Target, mRNA interferase: MKRGEVYWAQLDPTIGAEIQKTRPVVVMSNSSINKARRTVVVVPLSTSAPVIQYINVGLTGGNTARCDHIRAIDKSRLGKKIGILAIKDMDAILDALKKILDK

Starting minibinder: HLSPLQERKLRQADRTAKSGLSVGEKKKRIRAKFRELGMSEEAVDEAALVFQINFEAAGVTNEERMEALRELIRQQ

In silico complex, binder last:
Amino acid sequence: MKRGEVYWAQLDPTIGAEIQKTRPVVVMSNSSINKARRTVVVVPLSTSAPVIQYINVGLTGGNTARCDHIRAIDKSRLGKKIGILAIKDMDAILDALKKILDK
Amino acid sequence: HLSPLQERKLRQADRTAKSGLSVGEKKKRIRAKFRELGMSEEAVDEAALVFQINFEAAGVTNEERMEALRELIRQQ
């Protein structure tokens, strides 16, 4: 699996919300890390979440990335590959994560 | 296996995705098809998202995409 690829993922239950069985996620971690570890770093995607600066990043094609929900998951939670994000979209996600994590 | 109704709505969504409509209009119509199947709003969002992702650039065939969508529908 490569950075920028989008997969179905089984995510653990969230507090106070319906248990989410599957959700599309984009792989953020690079290929070397992905090969070497049991986990990959992902950001969940949505088509209905509003664009919020740094929090929910608008992507080309009309989806959004839930950047504040970045997490590491076990590779076994990844299902079918759905697609891939444009480099421009990956850059936008990285910029938002940088703002969330940095001053 | 999907019901005939489920298959019909899925195929209608696929045709909409391939149309010349705007991104916003495609999203609206595709979501409506899955709502007509009684799917949860979360499942509707997930199904619509799949139609908006560039699957071809990832080497995913439309048939593979359609089978993933069938699996999502079966889980409802």

All structures and binding outcomes here were predicted computationally, and none was measured.

The first variant was R31→K, in the binder's second helix, where the arginine only grazed target T47 and S48. Predicted affinity was essentially unchanged, so the starting design remained the current lead. The lysine hydrogen-bonded to target T47, while binder Q52 lost its hydrogen bond to the backbone of target G61. The gain and loss may have cancelled out.

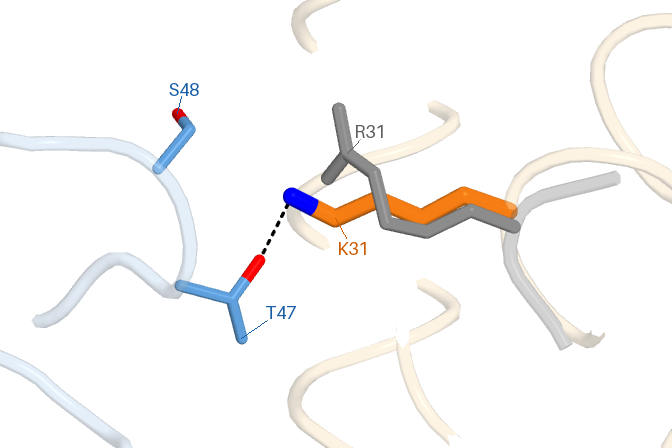
R31→K beside target T47 and S48, with the old side chain in gray, the new one in orange and target residues in blue. Only one of the repeated predictions is pictured each time, with dashes for its possible hydrogen bonds; some don't hold up in repeat predictions, and the text doesn't count them.

Q52→F + N54→D changed the third helix and the loop after it. Q52 had hydrogen-bonded to target T47 and the G61 backbone and rested against N63, while N54 paired backbone to backbone with target I84. The modelled interface improved, and this became the current lead. F52 made a backbone hydrogen bond to target N63, and D54 kept the I84 pairing, which needs no particular side chain. Binder D45 also gained hydrogen bonds to target S46 and the backbones of T47 and S48. The helix may have seated better, though neither edit could be credited alone.

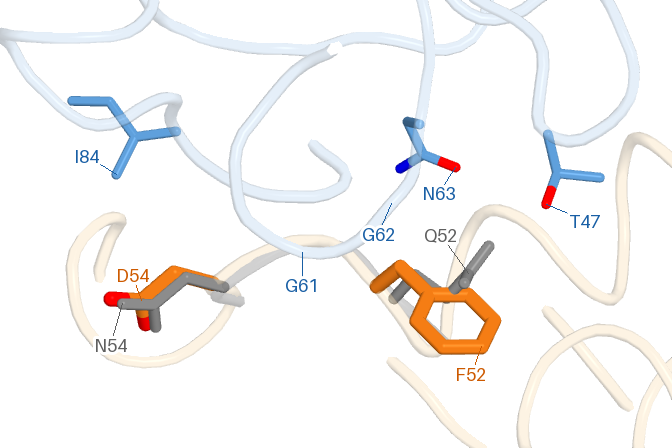
Q52→F + N54→D with target T47, G61, G62, N63 and I84.

V50→G removed a third-helix side chain that lay against target W8 and I82. This was expected to reduce affinity sharply, and the edit was dropped. No reliable binding arrangement emerged. Glycine probably left those hydrophobic residues uncovered, and its flexibility may also have weakened the helix.

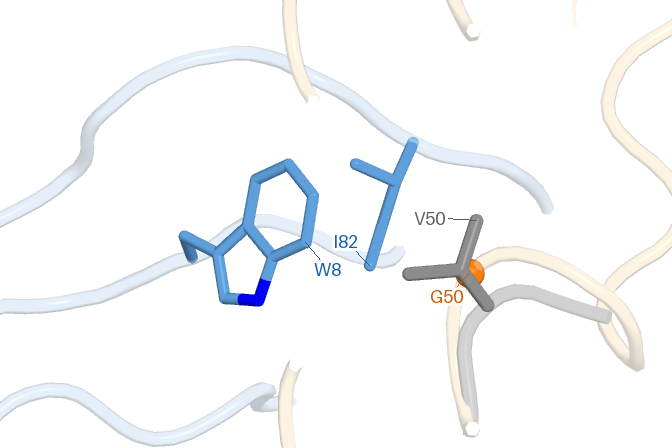
V50→G beside target W8 and I82.

Next door, L49→F replaced a leucine nestled among target P24, L45, S46, T47 and N63, with its backbone hydrogen-bonded to N63. The modelled interface deteriorated badly, so leucine stayed. The binder could no longer be placed with confidence, perhaps because a rigid aromatic ring was too bulky for the site.

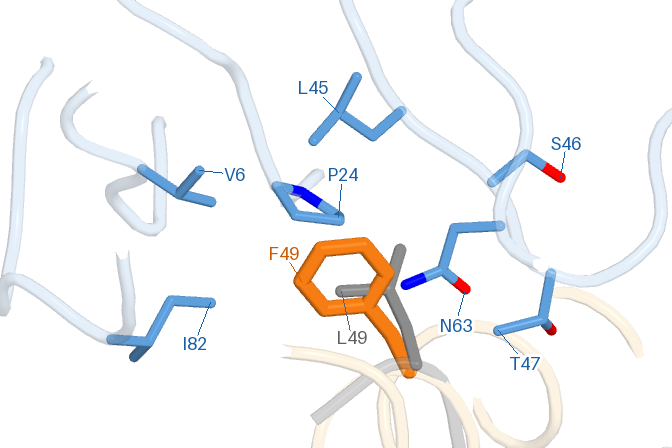
L49→F among target P24, L45, S46, T47 and N63.

L49→I exchanged that same leucine, in the same surroundings, for its isomer. This edit was expected to enhance affinity and was carried forward. Isoleucine kept the packing against target P24, L45, S46 and T47 and the backbone bond to N63. Binder A48 now touched target T47, although D45 stopped packing there and binder E46 left target W8. Branching closer to the backbone may have let the helix settle more comfortably.

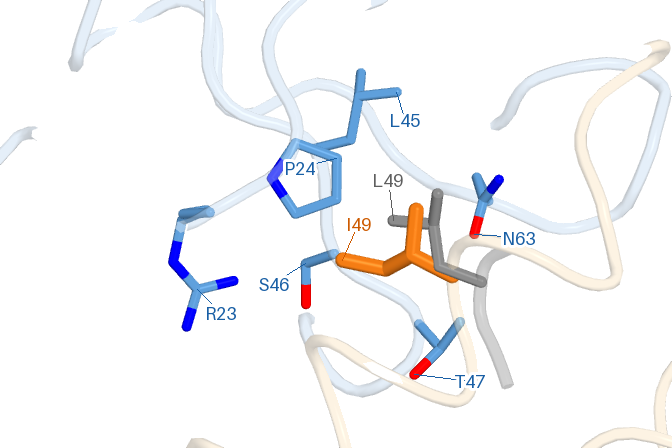
L49→I with target R23, P24, L45, S46, T47 and N63.

In the binder's loop, A58→Q altered an alanine that sat against target K81, G83 and I84 and made a backbone hydrogen bond to K81. A large reduction in affinity was predicted, and the current lead stood. There was no trustworthy pose to inspect, but the loop likely approached the target too closely to accommodate glutamine.

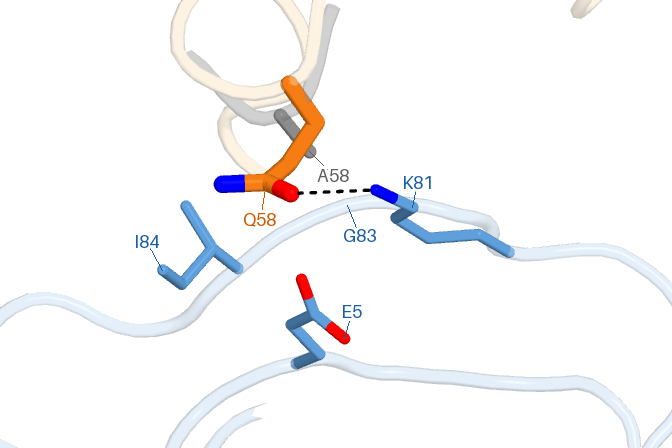
A58→Q near target E5, K81, G83 and I84.

L72→F changed a fourth-helix leucine that leaned on target W8. The modelled interface improved, making this the current lead. Phenylalanine kept the contact, and binder L69 joined it on W8. Farther away, binder K27 packed against target G62, and binder E46 formed a salt bridge with target R23. An aromatic ring plausibly offered the tryptophan a broader surface than leucine had.

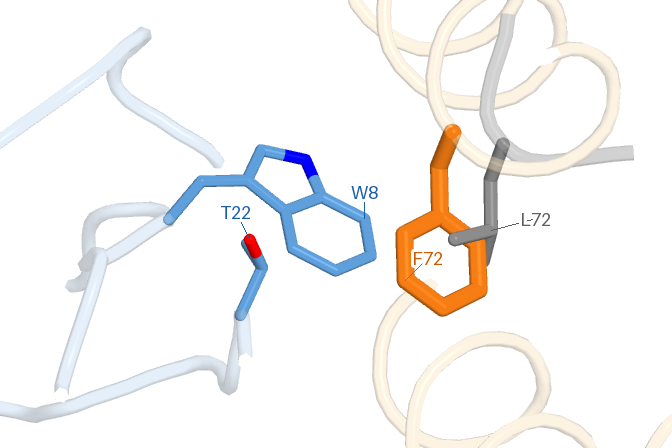
L72→F beside target W8 and T22.

F52→Y added a hydroxyl to a residue that touched target T47 and hydrogen-bonded through its backbone to N63. The edit was expected to reduce affinity greatly and was not kept. Tyrosine lay against target T47, G61 and N63, but the backbone bond disappeared. Binder E42 gained a salt bridge to target R23, and binder D45 packed against target S46. These contacts did not readily explain so large a loss, though fitting in the hydroxyl may have displaced the backbone.

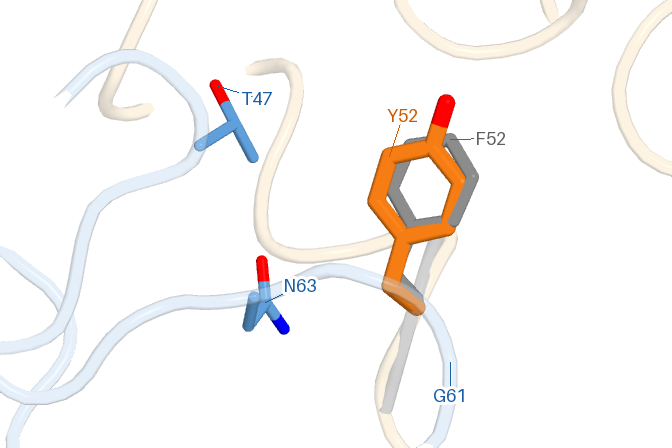
F52→Y with target T47, G61 and N63.

K27→N + D45→Q + V60→T spanned the second helix, third helix and loop. K27 had hydrogen-bonded to the backbones of target T47 and G62. D45 had formed a salt bridge with target R23 and hydrogen bonds with S46, T47 and S48, and V60 had rested on target K81. The modelled interface deteriorated severely, and the edits were discarded. With no dependable pose, the cause was uncertain: asparagine lacks lysine's reach and charge, glutamine cannot form a salt bridge, and threonine is more polar than valine.

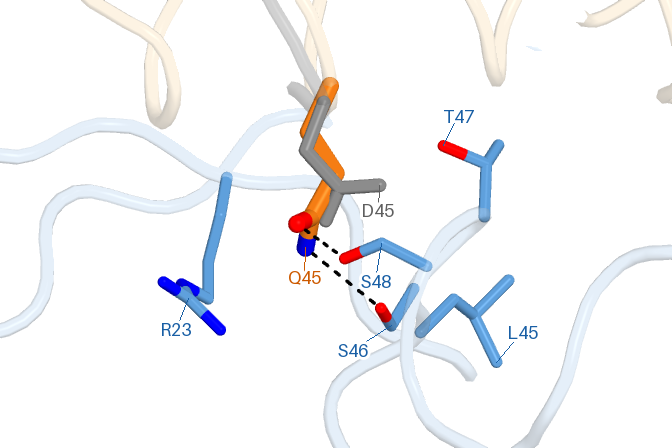
The D45→Q edit with target R23, L45, S46, T47 and S48.

A68→Q lengthened a fourth-helix residue that touched target K80. It was expected to enhance affinity and joined the current lead. Glutamine kept that contact and added hydrogen bonds to target W8 and the K81 backbone, while binder L69 lost its contact with W8. Unlike binder position 58, this site apparently had room for a longer side chain, with polar partners within reach.

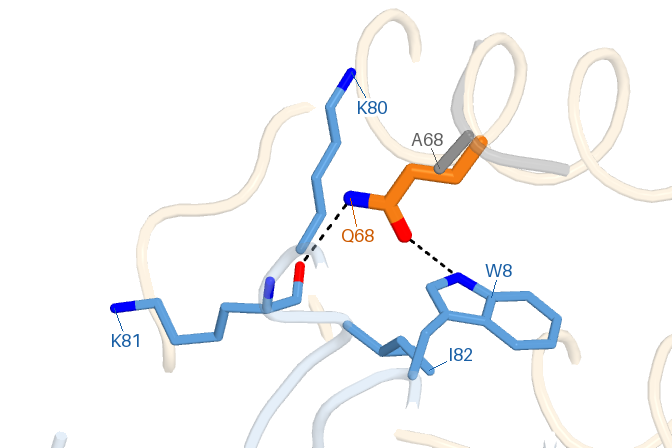
A68→Q near target W8, K80, K81 and I82.

E42→W replaced a third-helix glutamate that lay along target K21 and formed a salt bridge with it. The modelled interface deteriorated, so the current lead was unchanged. Tryptophan instead packed against target I19 and R23, and binder E46 reached target P24. The new packing seemingly did not repay the lost charge pair.

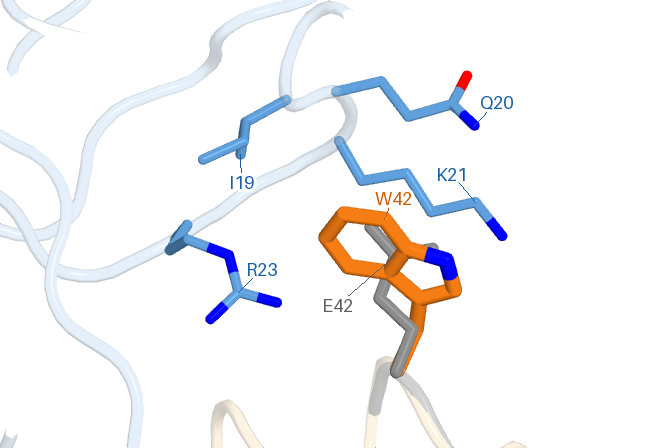
E42→W beside target I19, Q20, K21 and R23.

V50→W + I53→V + V60→D changed a set of hydrophobic contacts. V50 had covered target W8 and I82, I53 had met target V6, I82 and G83, and V60 had touched target K81. The combination was expected to reduce affinity steeply and was set aside. The prediction settled on no convincing complex. Crowding by tryptophan, looser packing by valine or the new charge could each have contributed.

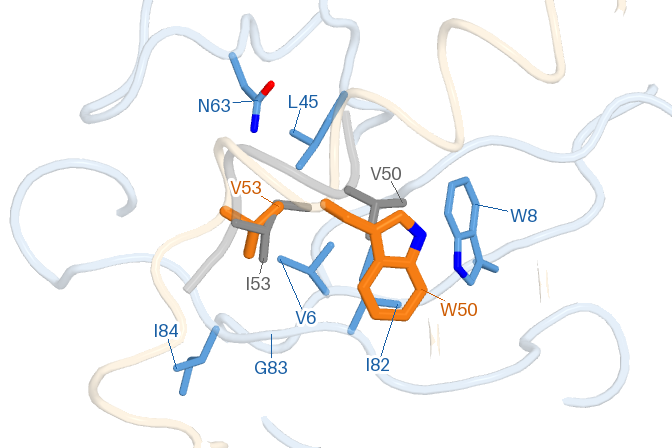
The V50→W and I53→V edits with target V6, W8, I82 and G83 among their neighbours.

In I49→V + D54→N + F55→P, the isoleucine had occupied the site around target P24 and L45, D54 had paired with the target I84 backbone, and F55 had only brushed target I82 and G83. The modelled interface held about level, and the current lead was retained. Valine kept the isoleucine's contacts and also packed against target N63, asparagine preserved the backbone pairing, and proline stayed peripheral. Binder E42 stopped packing against target K21. This suggested that position 49 could accept a smaller aliphatic residue and that side chains at 54 and 55 mattered little, though offsetting effects were possible.

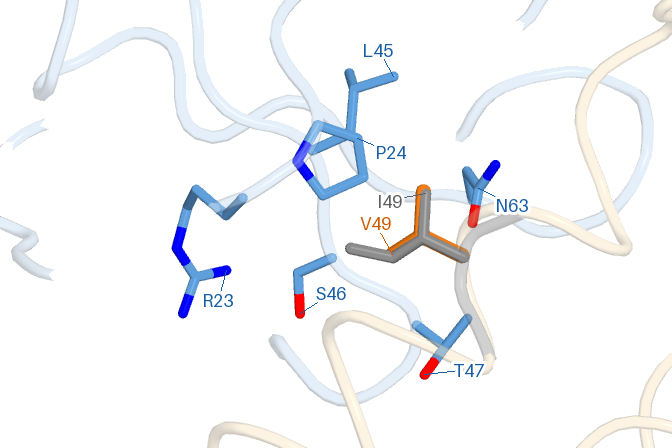
The I49→V edit among target P24, L45, S46, T47 and N63.

I49→Y put a phenol ring where isoleucine had contacted target P24, L45, S46 and T47 and made its backbone bond to N63. Predicted affinity fell a long way, and isoleucine stayed. Tyrosine touched all those residues but lost the backbone bond, and binder F52 came off target T47. New contacts from binder D45 to target T47 and binder E46 to target W8 did not compensate. As with phenylalanine, the ring was probably too large to let the helix sit properly.

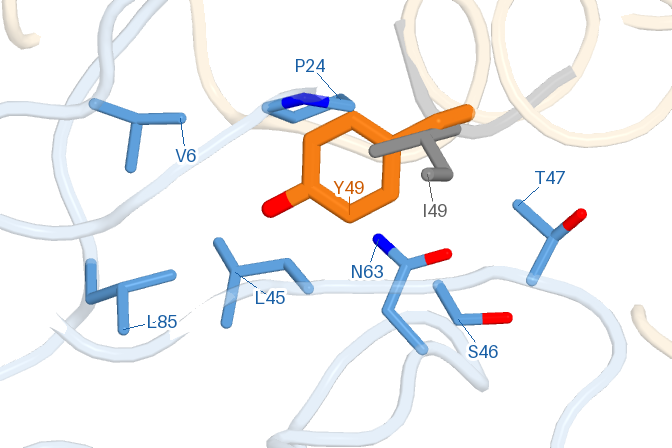
I49→Y among target P24, L45, S46, T47 and N63.

E42→D + E46→A + F55→H edited the third helix and loop. E42 had formed a salt bridge with target K21, E46 had packed against target T22 and R23 and paired with the arginine's charge, and F55 had skimmed target I82 and G83. Together the edits were expected to enhance affinity, and they became the current lead. D42 kept the K21 salt bridge and added a hydrogen bond to target Q20. A46 still touched target R23 without the salt bridge, and H55 remained marginal. Binder K27 and F72 gained packing against target T47 and T22, respectively. Shorter side chains may have allowed a closer approach, but no edit was tested alone.

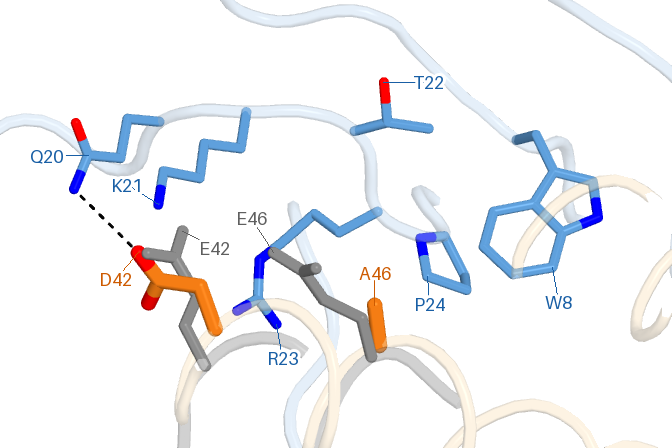
The E42→D and E46→A edits near target Q20, K21, T22 and R23.

D45→L swapped out the aspartate that paired with target R23 and hydrogen-bonded to S46, T47 and S48. The modelled interface deteriorated drastically, and the edit was rejected. Leucine hardly reached target T47 and S48, and binder D42 lost its hydrogen bond to target Q20. The likely reason was that leucine, although similar in shape, could replace none of the carboxylate's polar interactions.

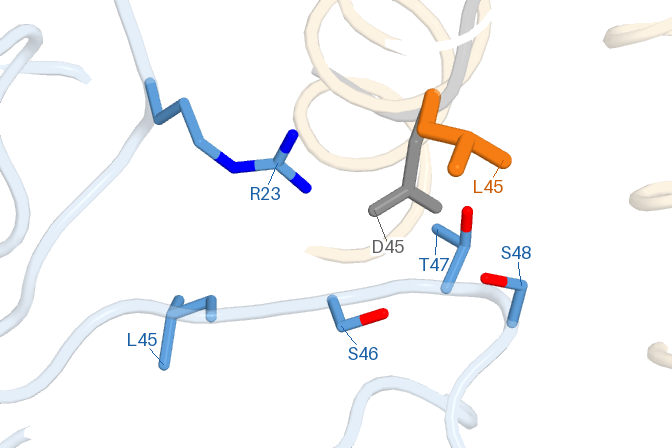
D45→L with target R23, L45, S46, T47 and S48.

The best design overall carried E42→D + E46→A + L49→I + Q52→F + N54→D + F55→H + A68→Q + L72→F. Its interface was confidently modelled, and its predicted affinity was far better than that of the starting design.

Final minibinder: HLSPLQERKLRQADRTAKSGLSVGEKKKRIRAKFRELGMSEDAVDAAAIVFFIDHEAAGVTNEERMEQLREFIRQQ

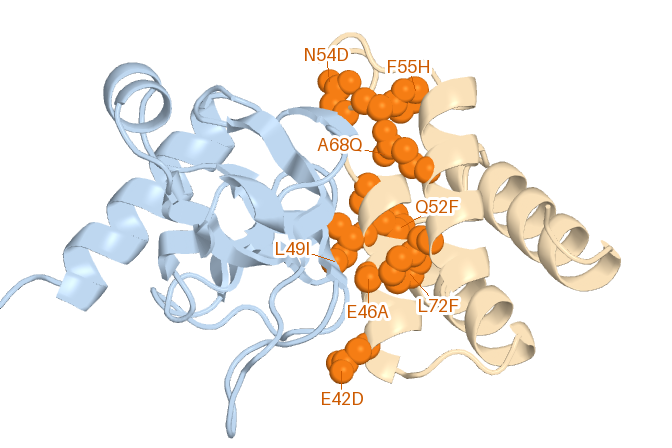
The final complex, with the target in pale blue, the binder in pale orange and side chains that differ from the start as orange spheres.

Against this target, the predictions favored a closely fitted hydrophobic centre flanked by polar anchors. Binder position 49 did best with isoleucine against target P24 and L45, alongside binder V50 and I53 on the target's V6, W8 and I82 surface. Phenylalanine suited binder positions 52 and 72, the latter against target W8. The preferred loop kept a small A58, V60 against target K81, and a backbone pairing between position 54 and target I84.

Among polar contacts, the models favored binder D45 facing target R23 and S46 to S48, an acid at 42 for target K21, and glutamine at 68 for target W8 and the K81 backbone. Binder K27 and R31 supplied long hydrogen-bond donors around target T47, while binder positions 54 and 55 appeared tolerant.

The predictions disfavored aromatic rings at binder position 49, glycine at 50, tyrosine at 52, glutamine at 58, and hydrophobic replacements for the acids at 42 and 45.